Researcher: The starting design is an antibody Fv against a bacterial aminopeptidase, possibly just one domain of it.

Target: MSSHCAYSFADLYRAAYGGEPTREQLQELYALAQEQRNAVVREWVKRAGWETVDVRGTDGEVYASFGPKGSAACA

Starting design: VH: EVQLVESGAEVVKPGASVKMSCKASGYTFTGSHMHWIKQTPGQGLEWIGAIDPGDGKTSYTQKFKVKATLTSDKSSSTAYMQLSSLTSEDSAVYFCARRKILNPGGLDYWGQGTSVTVSS VL: DIVMTQSPASLTVSLGQRATISCRASKSLSDEDLSYLHWYQQRPGQPPKLLIYLASNLASGVPARFNGSGSGTDFTLNIHPVEEEDAATYYCQHGEESPYTFGSGTKLEIK

Co-folded model of the target and the binder:
Amino acid sequence: MSSHCAYSFADLYRAAYGGEPTREQLQELYALAQEQRNAVVREWVKRAGWETVDVRGTDGEVYASFGPKGSAACA
Amino acid sequence: EVQLVESGAEVVKPGASVKMSCKASGYTFTGSHMHWIKQTPGQGLEWIGAIDPGDGKTSYTQKFKVKATLTSDKSSSTAYMQLSSLTSEDSAVYFCARRKILNPGGLDYWGQGTSVTVSS
Amino acid sequence: DIVMTQSPASLTVSLGQRATISCRASKSLSDEDLSYLHWYQQRPGQPPKLLIYLASNLASGVPARFNGSGSGTDFTLNIHPVEEEDAATYYCQHGEESPYTFGSGTKLEIK
């Protein structure tokens, strides 16, 4: 199995809260403006004991992604 | 149809304790943090503290750290606040209010308030 | 603790005019993207109601005559045009860090 550094919002929710997010919760998260969604992600990352990792997109812009501590080593 | 329904008014004597409840419905209880706010006539809103019902973690304004105890019960979707060693300064209306974990915003739903009167 | 200072403590505004309420924080409430400042309206005998979140976003069902602005330590709530139902007390609150303190409130009266 190849290493995978990309994690979904559902993965983050499970790490932060220990259960499955509902479909409605995920839809609500996706409907937020990007900066509001980033703030939610940072709060969940802190609760989960994870980190954010900067990833350069194909457009050359740097995006914050998230994963468990040490996940940057698999980039 | 989110609702926060608080327990009824309390009239108590100085030195007593009171435990009030805030029953949540219409949303996933662990999908929000529950905040508690005190309001007295002529004084505005005072933030007491908050509880994360998922792990039970609490935070308090220093003034309320020994006065208030926040708990919750996931199985009944109910948050509780106990106030101890009551004095006349504790006479107030106490609100519960929620903040969604899916929104970094404010307290979007409030209970109707629980009135506490401490009389000698 | 972050101190939230509101001004004025009260104001009286004619129907249809502009009400301007100020909130100042003792510490910046802003990161690069967002300002963690919220506004609430409390009508007599009612619990507070969220009006504005994150400085400038209208809460659900709040009419467009309410407008929030500002960043850093200085924030403003504007109501224009003022209507009869706007008679209430308005509170700011920060969401930066525990304890999440409120401003002292501003009572708006309509004449």
């Amino acid at each position: 199995m190849s290493s995978h550094c990309a994690y979904s919002f559902a993965d983050l929710y499970r790490a932060a809260y220990g259960g499955e997010p509902t479909r409605e919760q995920l839809q609500e998260l996706y409907a937020l403006a990007q900066e509001q969604r980033n703030a939610v992600v940072r709060e969940w990352v802190k609760r989960a004991g994870w980190e954010t990792v900067d990833v350069r997109g194909t457009d050359g812009e740097v995006y914050a992604s998230f994963g468990p501590k040490g996940s940057a080593a698999c980039a | 149809e989110v609702q926060l329904v608080e327990s009824g008014a309390e009239v108590v004597k100085p030195g007593a304790s009171v435990k009030m409840s805030c029953k949540a419905s219409g949303y996933t209880f662990t999908g929000s943090h529950m905040h508690w706010i005190k309001q007295t006539p002529g004084q505005g809103l005072e933030w007491i503290g908050a509880i994360d019902p998922g792990d039970g973690k609490t935070s308090y304004t220093q003034k309320f750290k020994v006065k208030a105890t926040l708990t919750s019960d996931k199985s009944s979707s109910t948050a509780y606040m106990q106030l101890s060693s009551l004095t006349s300064e504790d006479s107030a209306v106490y609100f519960c209010a929620r903040r969604k974990i899916l929104n970094p915003g404010g307290l979007d739903y409030w209970g109707q308030g629980t009135s506490v009167t401490v009389s000698s | 603790d972050i101190v939230m200072t509101q001004s004025p403590a009260s104001l009286t505004v004619s129907l249809g005019q502009r009400a301007t309420i100020s909130c100042r924080a003792s510490k910046s409430l802003s990161d690069e993207d967002l300002s963690y400042l919220h506004w609430y309206q409390q009508r007599p005998g009612q619990p507070p109601k969220l009006l504005i979140y994150l400085a400038s976003n209208l809460a659900s069902g709040v009419p467009a005559r309410f407008n929030g602005s500002g960043s850093g330590t200085d924030f403003t709530l504007n109501i224009h045009p003022v209507e009869e139902e706007d008679a209430a007390t308005y509170y700011c609150q920060h969401g930066e860090e525990s304890p999440y303190t409120f401003g002292s409130g501003t009572k708006l009266e309509i004449k």

How does it sit?

Modeller: All structures and binding effects here are predicted, not measured in a laboratory. Numbering is sequential along each chain; binder residues carry VH or VL, and the rest are the target's.

The site is mostly helical. In CDR-H3, VH I101 and VH L102 lie against W44 and its neighbours, while VH P104 covers Q36, A39 and V40. Salt bridges join VH D52 and VH D55 to R47, VH R99 to E43, VH K100 to E28, and VL D33 to R42.

Researcher: How would VH H33→Y + VH D55→E + VH L102→F change the interaction?

Modeller: It is predicted to strengthen it greatly, making this mutant the reference. VH Y33 rests against Y17 and hydrogen-bonds to it, where histidine hardly reached. VH E55 keeps the R47 bridge and adds Y17. VH F102 trades E28 and L29 for Y13 and P21, retaining Q25 and W44. Aromatic rings plausibly suit this ring-rich patch, though no change is isolated.

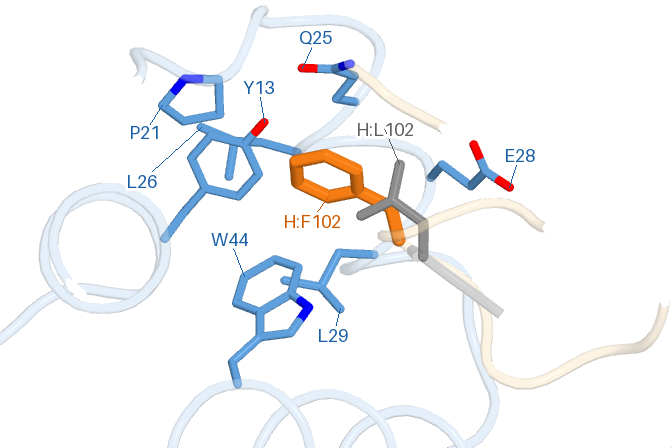
VH L102→F near Y13, P21, Q25 and W44, with the old side chain gray, the new one orange and target residues blue. The close-ups each come from a single predicted structure, whose polar contacts are dashed; the discussion ignores those that don't recur across predictions.

Researcher: Would VH Y33→M + VH E55→A + VH R99→P lose grip?

Modeller: Yes, its predicted grip loosens sharply, and no reliable pose emerges. The new side chains cannot reproduce tyrosine's hydrogen bond to Y17 or the bridges to R47 and E43, which may explain it.

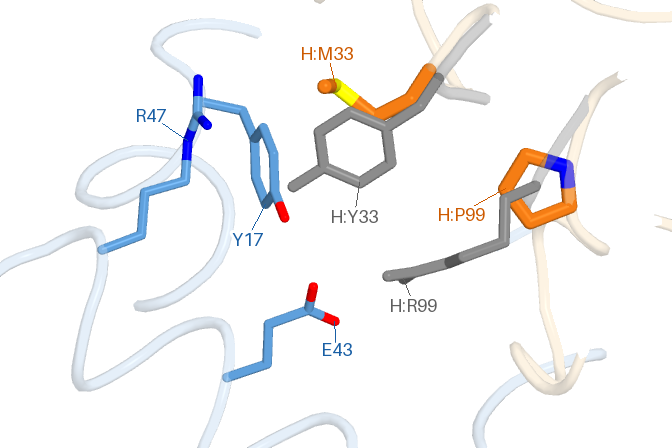
VH Y33→M + VH R99→P overlaid on the reference pose, near Y17, E43 and R47.

Researcher: What's the binding outcome of VH K57→M + VL E32→D?

Modeller: A predicted reduction. Two like-charge pairings disappear, VH K57 with R47 and VL E32 with D54, but neither replacement makes a firm contact. VH E55 also loses its R47 bridge, perhaps outweighing any relief.

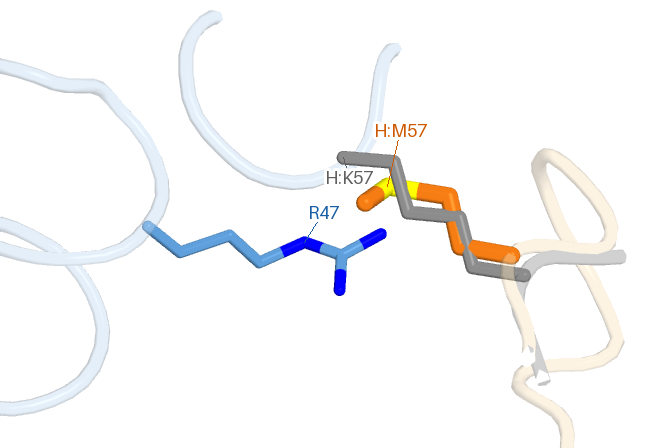
VH K57→M beside R47.

Researcher: How would VH I101→M + VL E32→R affect the interaction?

Modeller: It is expected to strengthen it, giving a new reference. VH M101 shifts its packing from W44 to Y13, keeping Y17 and the backbone hydrogen bond to W44. VL R32 turns repulsion from D54 into a salt bridge, a plausible gain, although it crowds the positive R42 and VL D33 loses its bridge there.

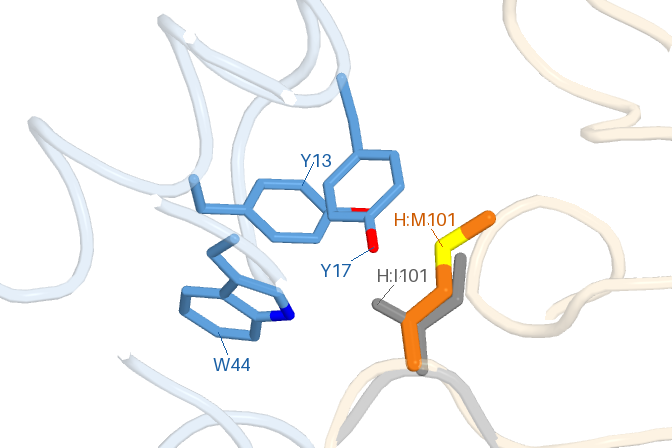
VH I101→M among Y13, Y17 and W44.

Researcher: Would VH E55→H + VH R99→N + VL L34→Q lose grip?

Modeller: Yes, severely in the prediction, with no dependable placement. The charges pairing with R47 and E43 are removed, along with the leucine against E35. Any of these losses could matter.

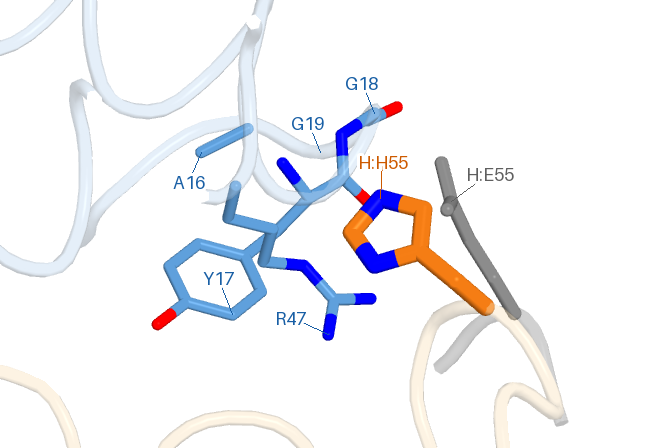
VH E55→H overlaid on the reference pose, near Y17, G18 and R47.

Researcher: What comes of VH M101→I + VH F102→L?

Modeller: A large predicted reduction. VH I101 keeps methionine's contacts and adds W44 packing, but VH L102 gives up Y13 and P21 for E28 and L29. The missing ring is the likelier cause.

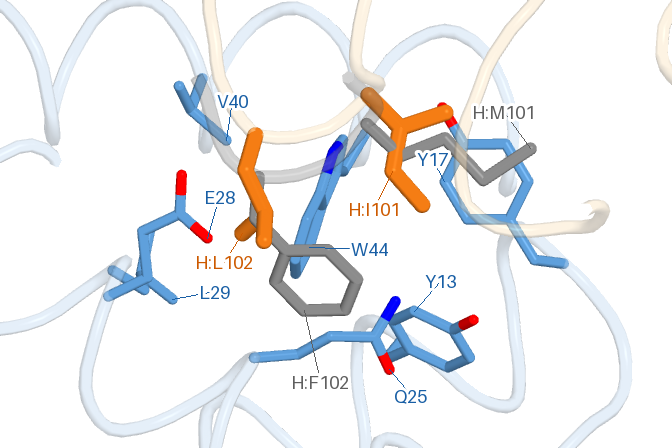
VH M101→I + VH F102→L near Y13, Y17, L29 and W44.

Researcher: How would VH K100→N + VH M101→I change the interaction?

Modeller: It is predicted to strengthen it, and this becomes the reference. VH N100 replaces the E28 salt bridge with a hydrogen bond, so a charge seems unnecessary there. VH I101 trades Y13 for W44 packing. Isoleucine's presence in this gain further implicates VH F102→L in the previous loss.

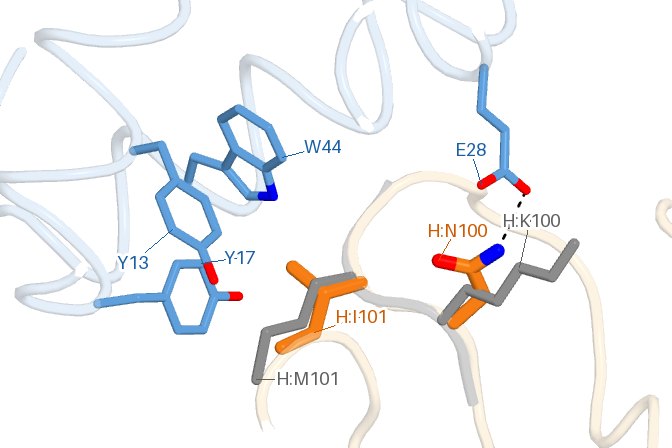
VH K100→N + VH M101→I near Y13, Y17, E28 and W44.

Researcher: If VH D52→G + VH F102→W were made, would it lose grip?

Modeller: Yes, the modelled grip loosens greatly and the pose is uncertain. Glycine cannot bridge to R47, and tryptophan may be too bulky for phenylalanine's place between Y13 and W44.

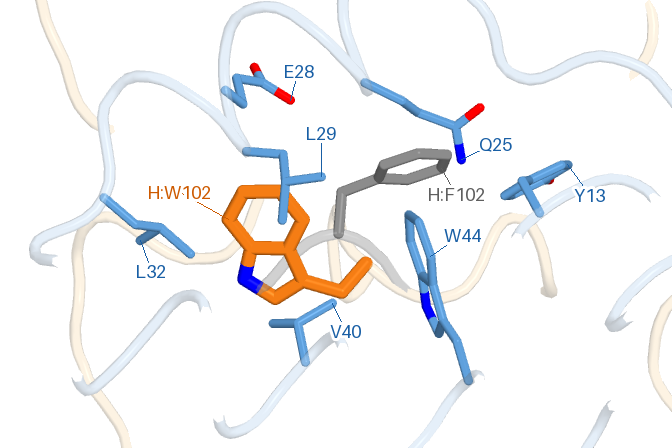
VH F102→W near Y13, Q25 and W44.

Researcher: What's the outcome of VH F102→G + VL N57→V?

Modeller: A steep predicted reduction, without a trustworthy pose. VL N57 only grazes Q36 in the reference, so I suspect the removal of the ring that touches Y13, P21, Q25 and W44.

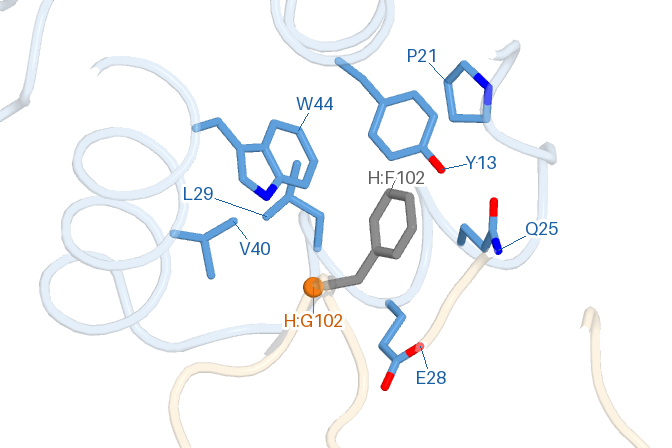
VH F102→G overlaid on the reference pose, near Y13, P21, Q25 and W44.

Researcher: How would VH T30→I + VH P104→L alter the interaction?

Modeller: It is expected to weaken it greatly. VH position 30 stays peripheral, and VH L104 meets Q36, A39 and V40 as proline does. However, the binder shifts, separating VH Y33 from Y17 and breaking the bridge from VH E55 to R47. Proline's rigidity may hold the loop in place.

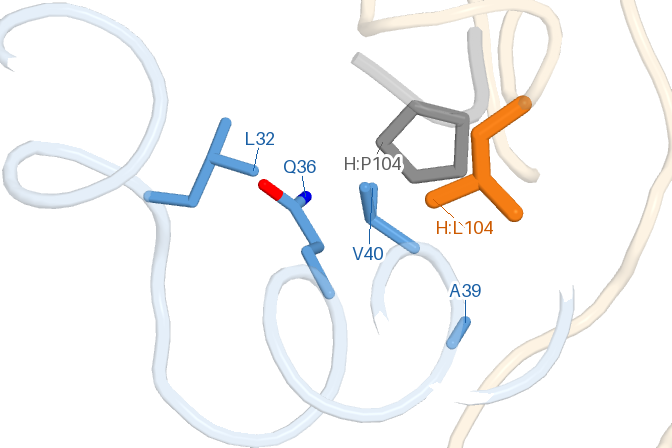
VH P104→L against Q36, A39 and V40.

Researcher: Would VH F102→L + VL R32→K + VL Y36→K lose grip?

Modeller: Yes, the computed grip loosens drastically, leaving no credible pose. The ring beside W44 goes again, lysine may not reproduce arginine's D54 bridge, and another positive charge replaces a tyrosine that skims A39.

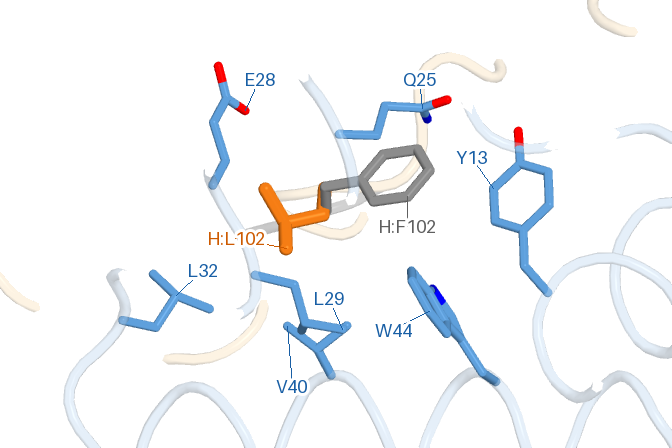
VH F102→L near Y13, Q25 and W44.

Researcher: What's the binding outcome of VH G31→R + VH E55→A?

Modeller: A predicted reduction. Unlike glycine, VH R31 lies along Y13 and Y17 and hydrogen-bonds to Y13 and the G18 backbone. But VH A55 cannot bridge to R47, and VH Y33 and VH I101 lose packing with Y17 and W44, respectively. The additions apparently don't compensate.

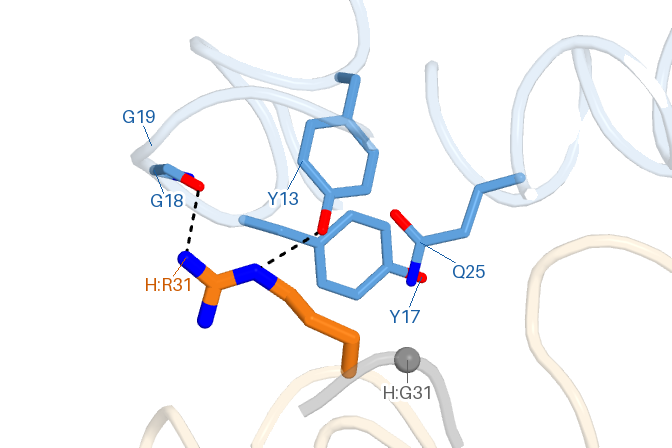
VH G31→R near Y13, Y17 and G18.

Researcher: How would VH R99→L + VH N100→Y change the interaction?

Modeller: The prediction is a major weakening. VH Y100 preserves the E28 hydrogen bond and adds packing, whereas VH L99 finds no lasting partner. That points to the lost E43 salt bridge.

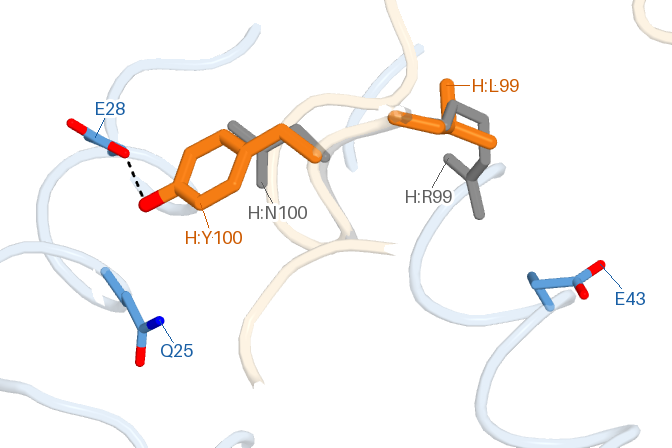
VH R99→L + VH N100→Y near E28 and E43.

Researcher: Would VH I101→A + VL L34→D lose grip?

Modeller: Yes, its predicted grip loosens greatly. VH A101 keeps the backbone bond to W44 but no longer nestles against it. VL D34 leaves E35 and Q36 for A39 and a bridge to R42. The pose moves, costing both R47 bridges and the Y17 hydrogen bond, so hydrophobic bulk may help seat the binder.

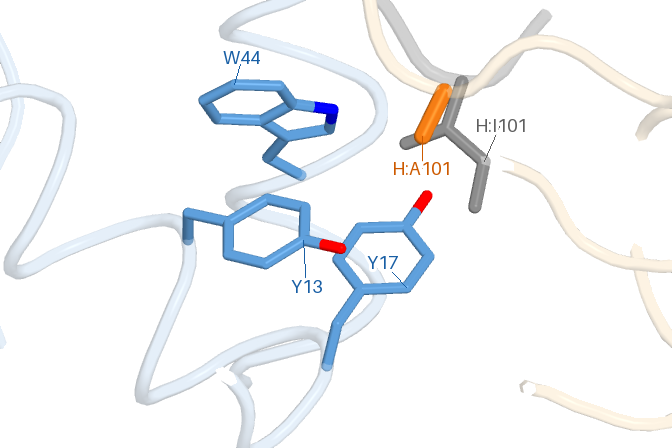
VH I101→A near Y13, Y17 and W44.

Researcher: What comes of VH I101→F + VL Y36→H?

Modeller: A large predicted reduction, with the placement unresolved. VL Y36 only brushes A39, so the likelier problem is a rigid ring where isoleucine or methionine fits beside Y17 and W44.

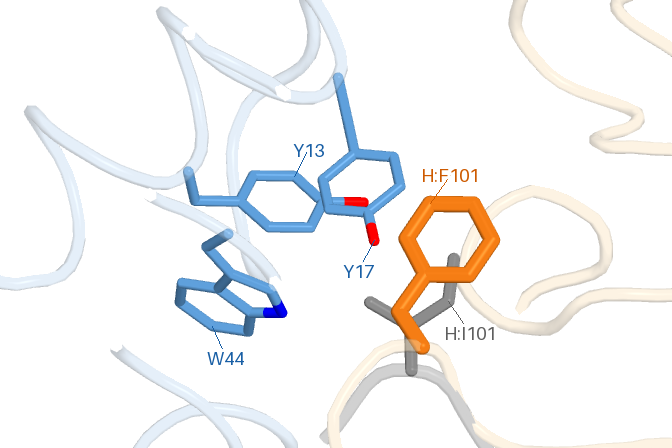
VH I101→F overlaid on the reference pose, near Y13, Y17 and W44.

Researcher: How would VH K57→E + VL D33→N + VL L34→G affect the interaction?

Modeller: It is expected to weaken it severely. VH E57 turns repulsion from R47 into a bridge, and VL N33 moves from the like-charged E35 to A39. Yet VL G34 abandons E35 and Q36, and VL R32 loses its packing with R42. Better charge matching apparently cannot offset this.

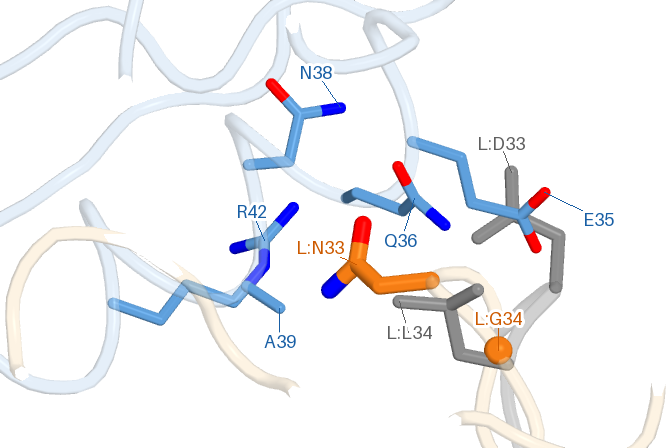
VL D33→N + VL L34→G near E35, Q36, A39 and R42.

Researcher: If VH K57→W + VL L34→S were made, would it lose grip?

Modeller: Yes, by a wide predicted margin. VH W57 scarcely meets R47, and VH E55 loses its bridge there, as with VH K57→M. VL S34 lacks leucine's snug contact with E35 and Q36. VL D33 regains its R42 bridge, evidently too little.

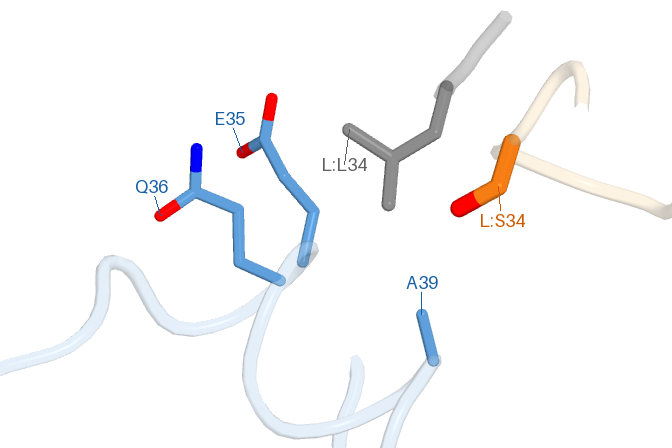
VL L34→S near E35, Q36 and A39.

Researcher: What's the binding outcome of VH Y33→T + VH R99→T + VH I101→T?

Modeller: A large predicted reduction, with no convincing pose. Threonine is probably too short to replace tyrosine at Y17, cannot salt-bridge to E43, and offers W44 less hydrophobic surface than isoleucine.

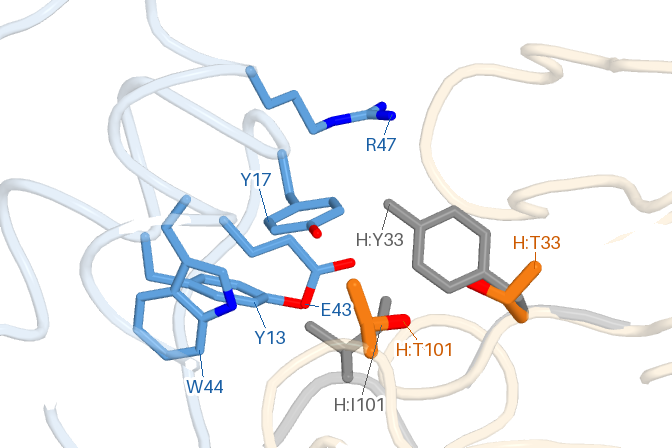
VH Y33→T + VH I101→T overlaid on the reference pose, near Y17 and W44.

Researcher: Which design comes out best?

Modeller: The one carrying VH H33→Y + VH D55→E + VH K100→N + VH L102→F + VL E32→R. It is predicted to bind far better than the start, with a confidently modelled interface.

Final design: VH: EVQLVESGAEVVKPGASVKMSCKASGYTFTGSYMHWIKQTPGQGLEWIGAIDPGEGKTSYTQKFKVKATLTSDKSSSTAYMQLSSLTSEDSAVYFCARRNIFNPGGLDYWGQGTSVTVSS VL: DIVMTQSPASLTVSLGQRATISCRASKSLSDRDLSYLHWYQQRPGQPPKLLIYLASNLASGVPARFNGSGSGTDFTLNIHPVEEEDAATYYCQHGEESPYTFGSGTKLEIK

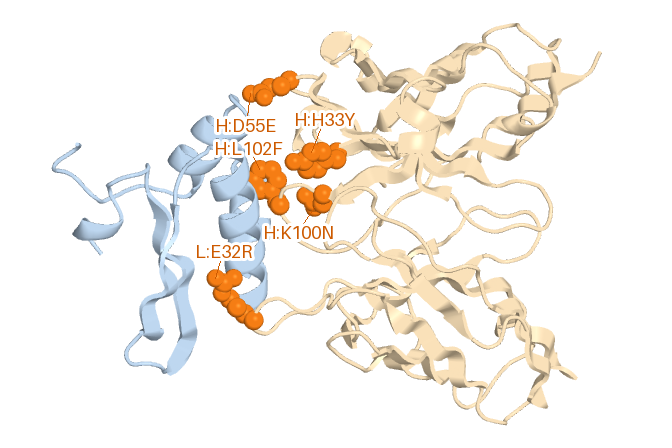
The final complex, with the target pale blue, the binder pale orange and side chains differing from the start as orange spheres.

Researcher: What does this target want from a binder?

Modeller: The predictions favor a hydrophobic centre around Y13, Y17 and W44: phenylalanine at VH 102, isoleucine or methionine at VH 101, and a hydrogen-bonding tyrosine at VH 33. Proline at VH 104 and leucine at VL 34 cover the helix from E35 to V40.

Around that, they favor acids at VH 52 and VH 55 for R47, arginine at VH 99 for E43 and at VL 32 for D54, and a hydrogen-bonding asparagine at VH 100 for E28.

They argue against shrinking the central side chains or making their rings bulkier, stripping the partners of R47 and E43, or putting small or polar residues at VL 34. Even the seemingly repulsive VH K57 stays, since no mutant replacing it is predicted to gain. Because every mutant combines changes, these individual preferences remain inferences.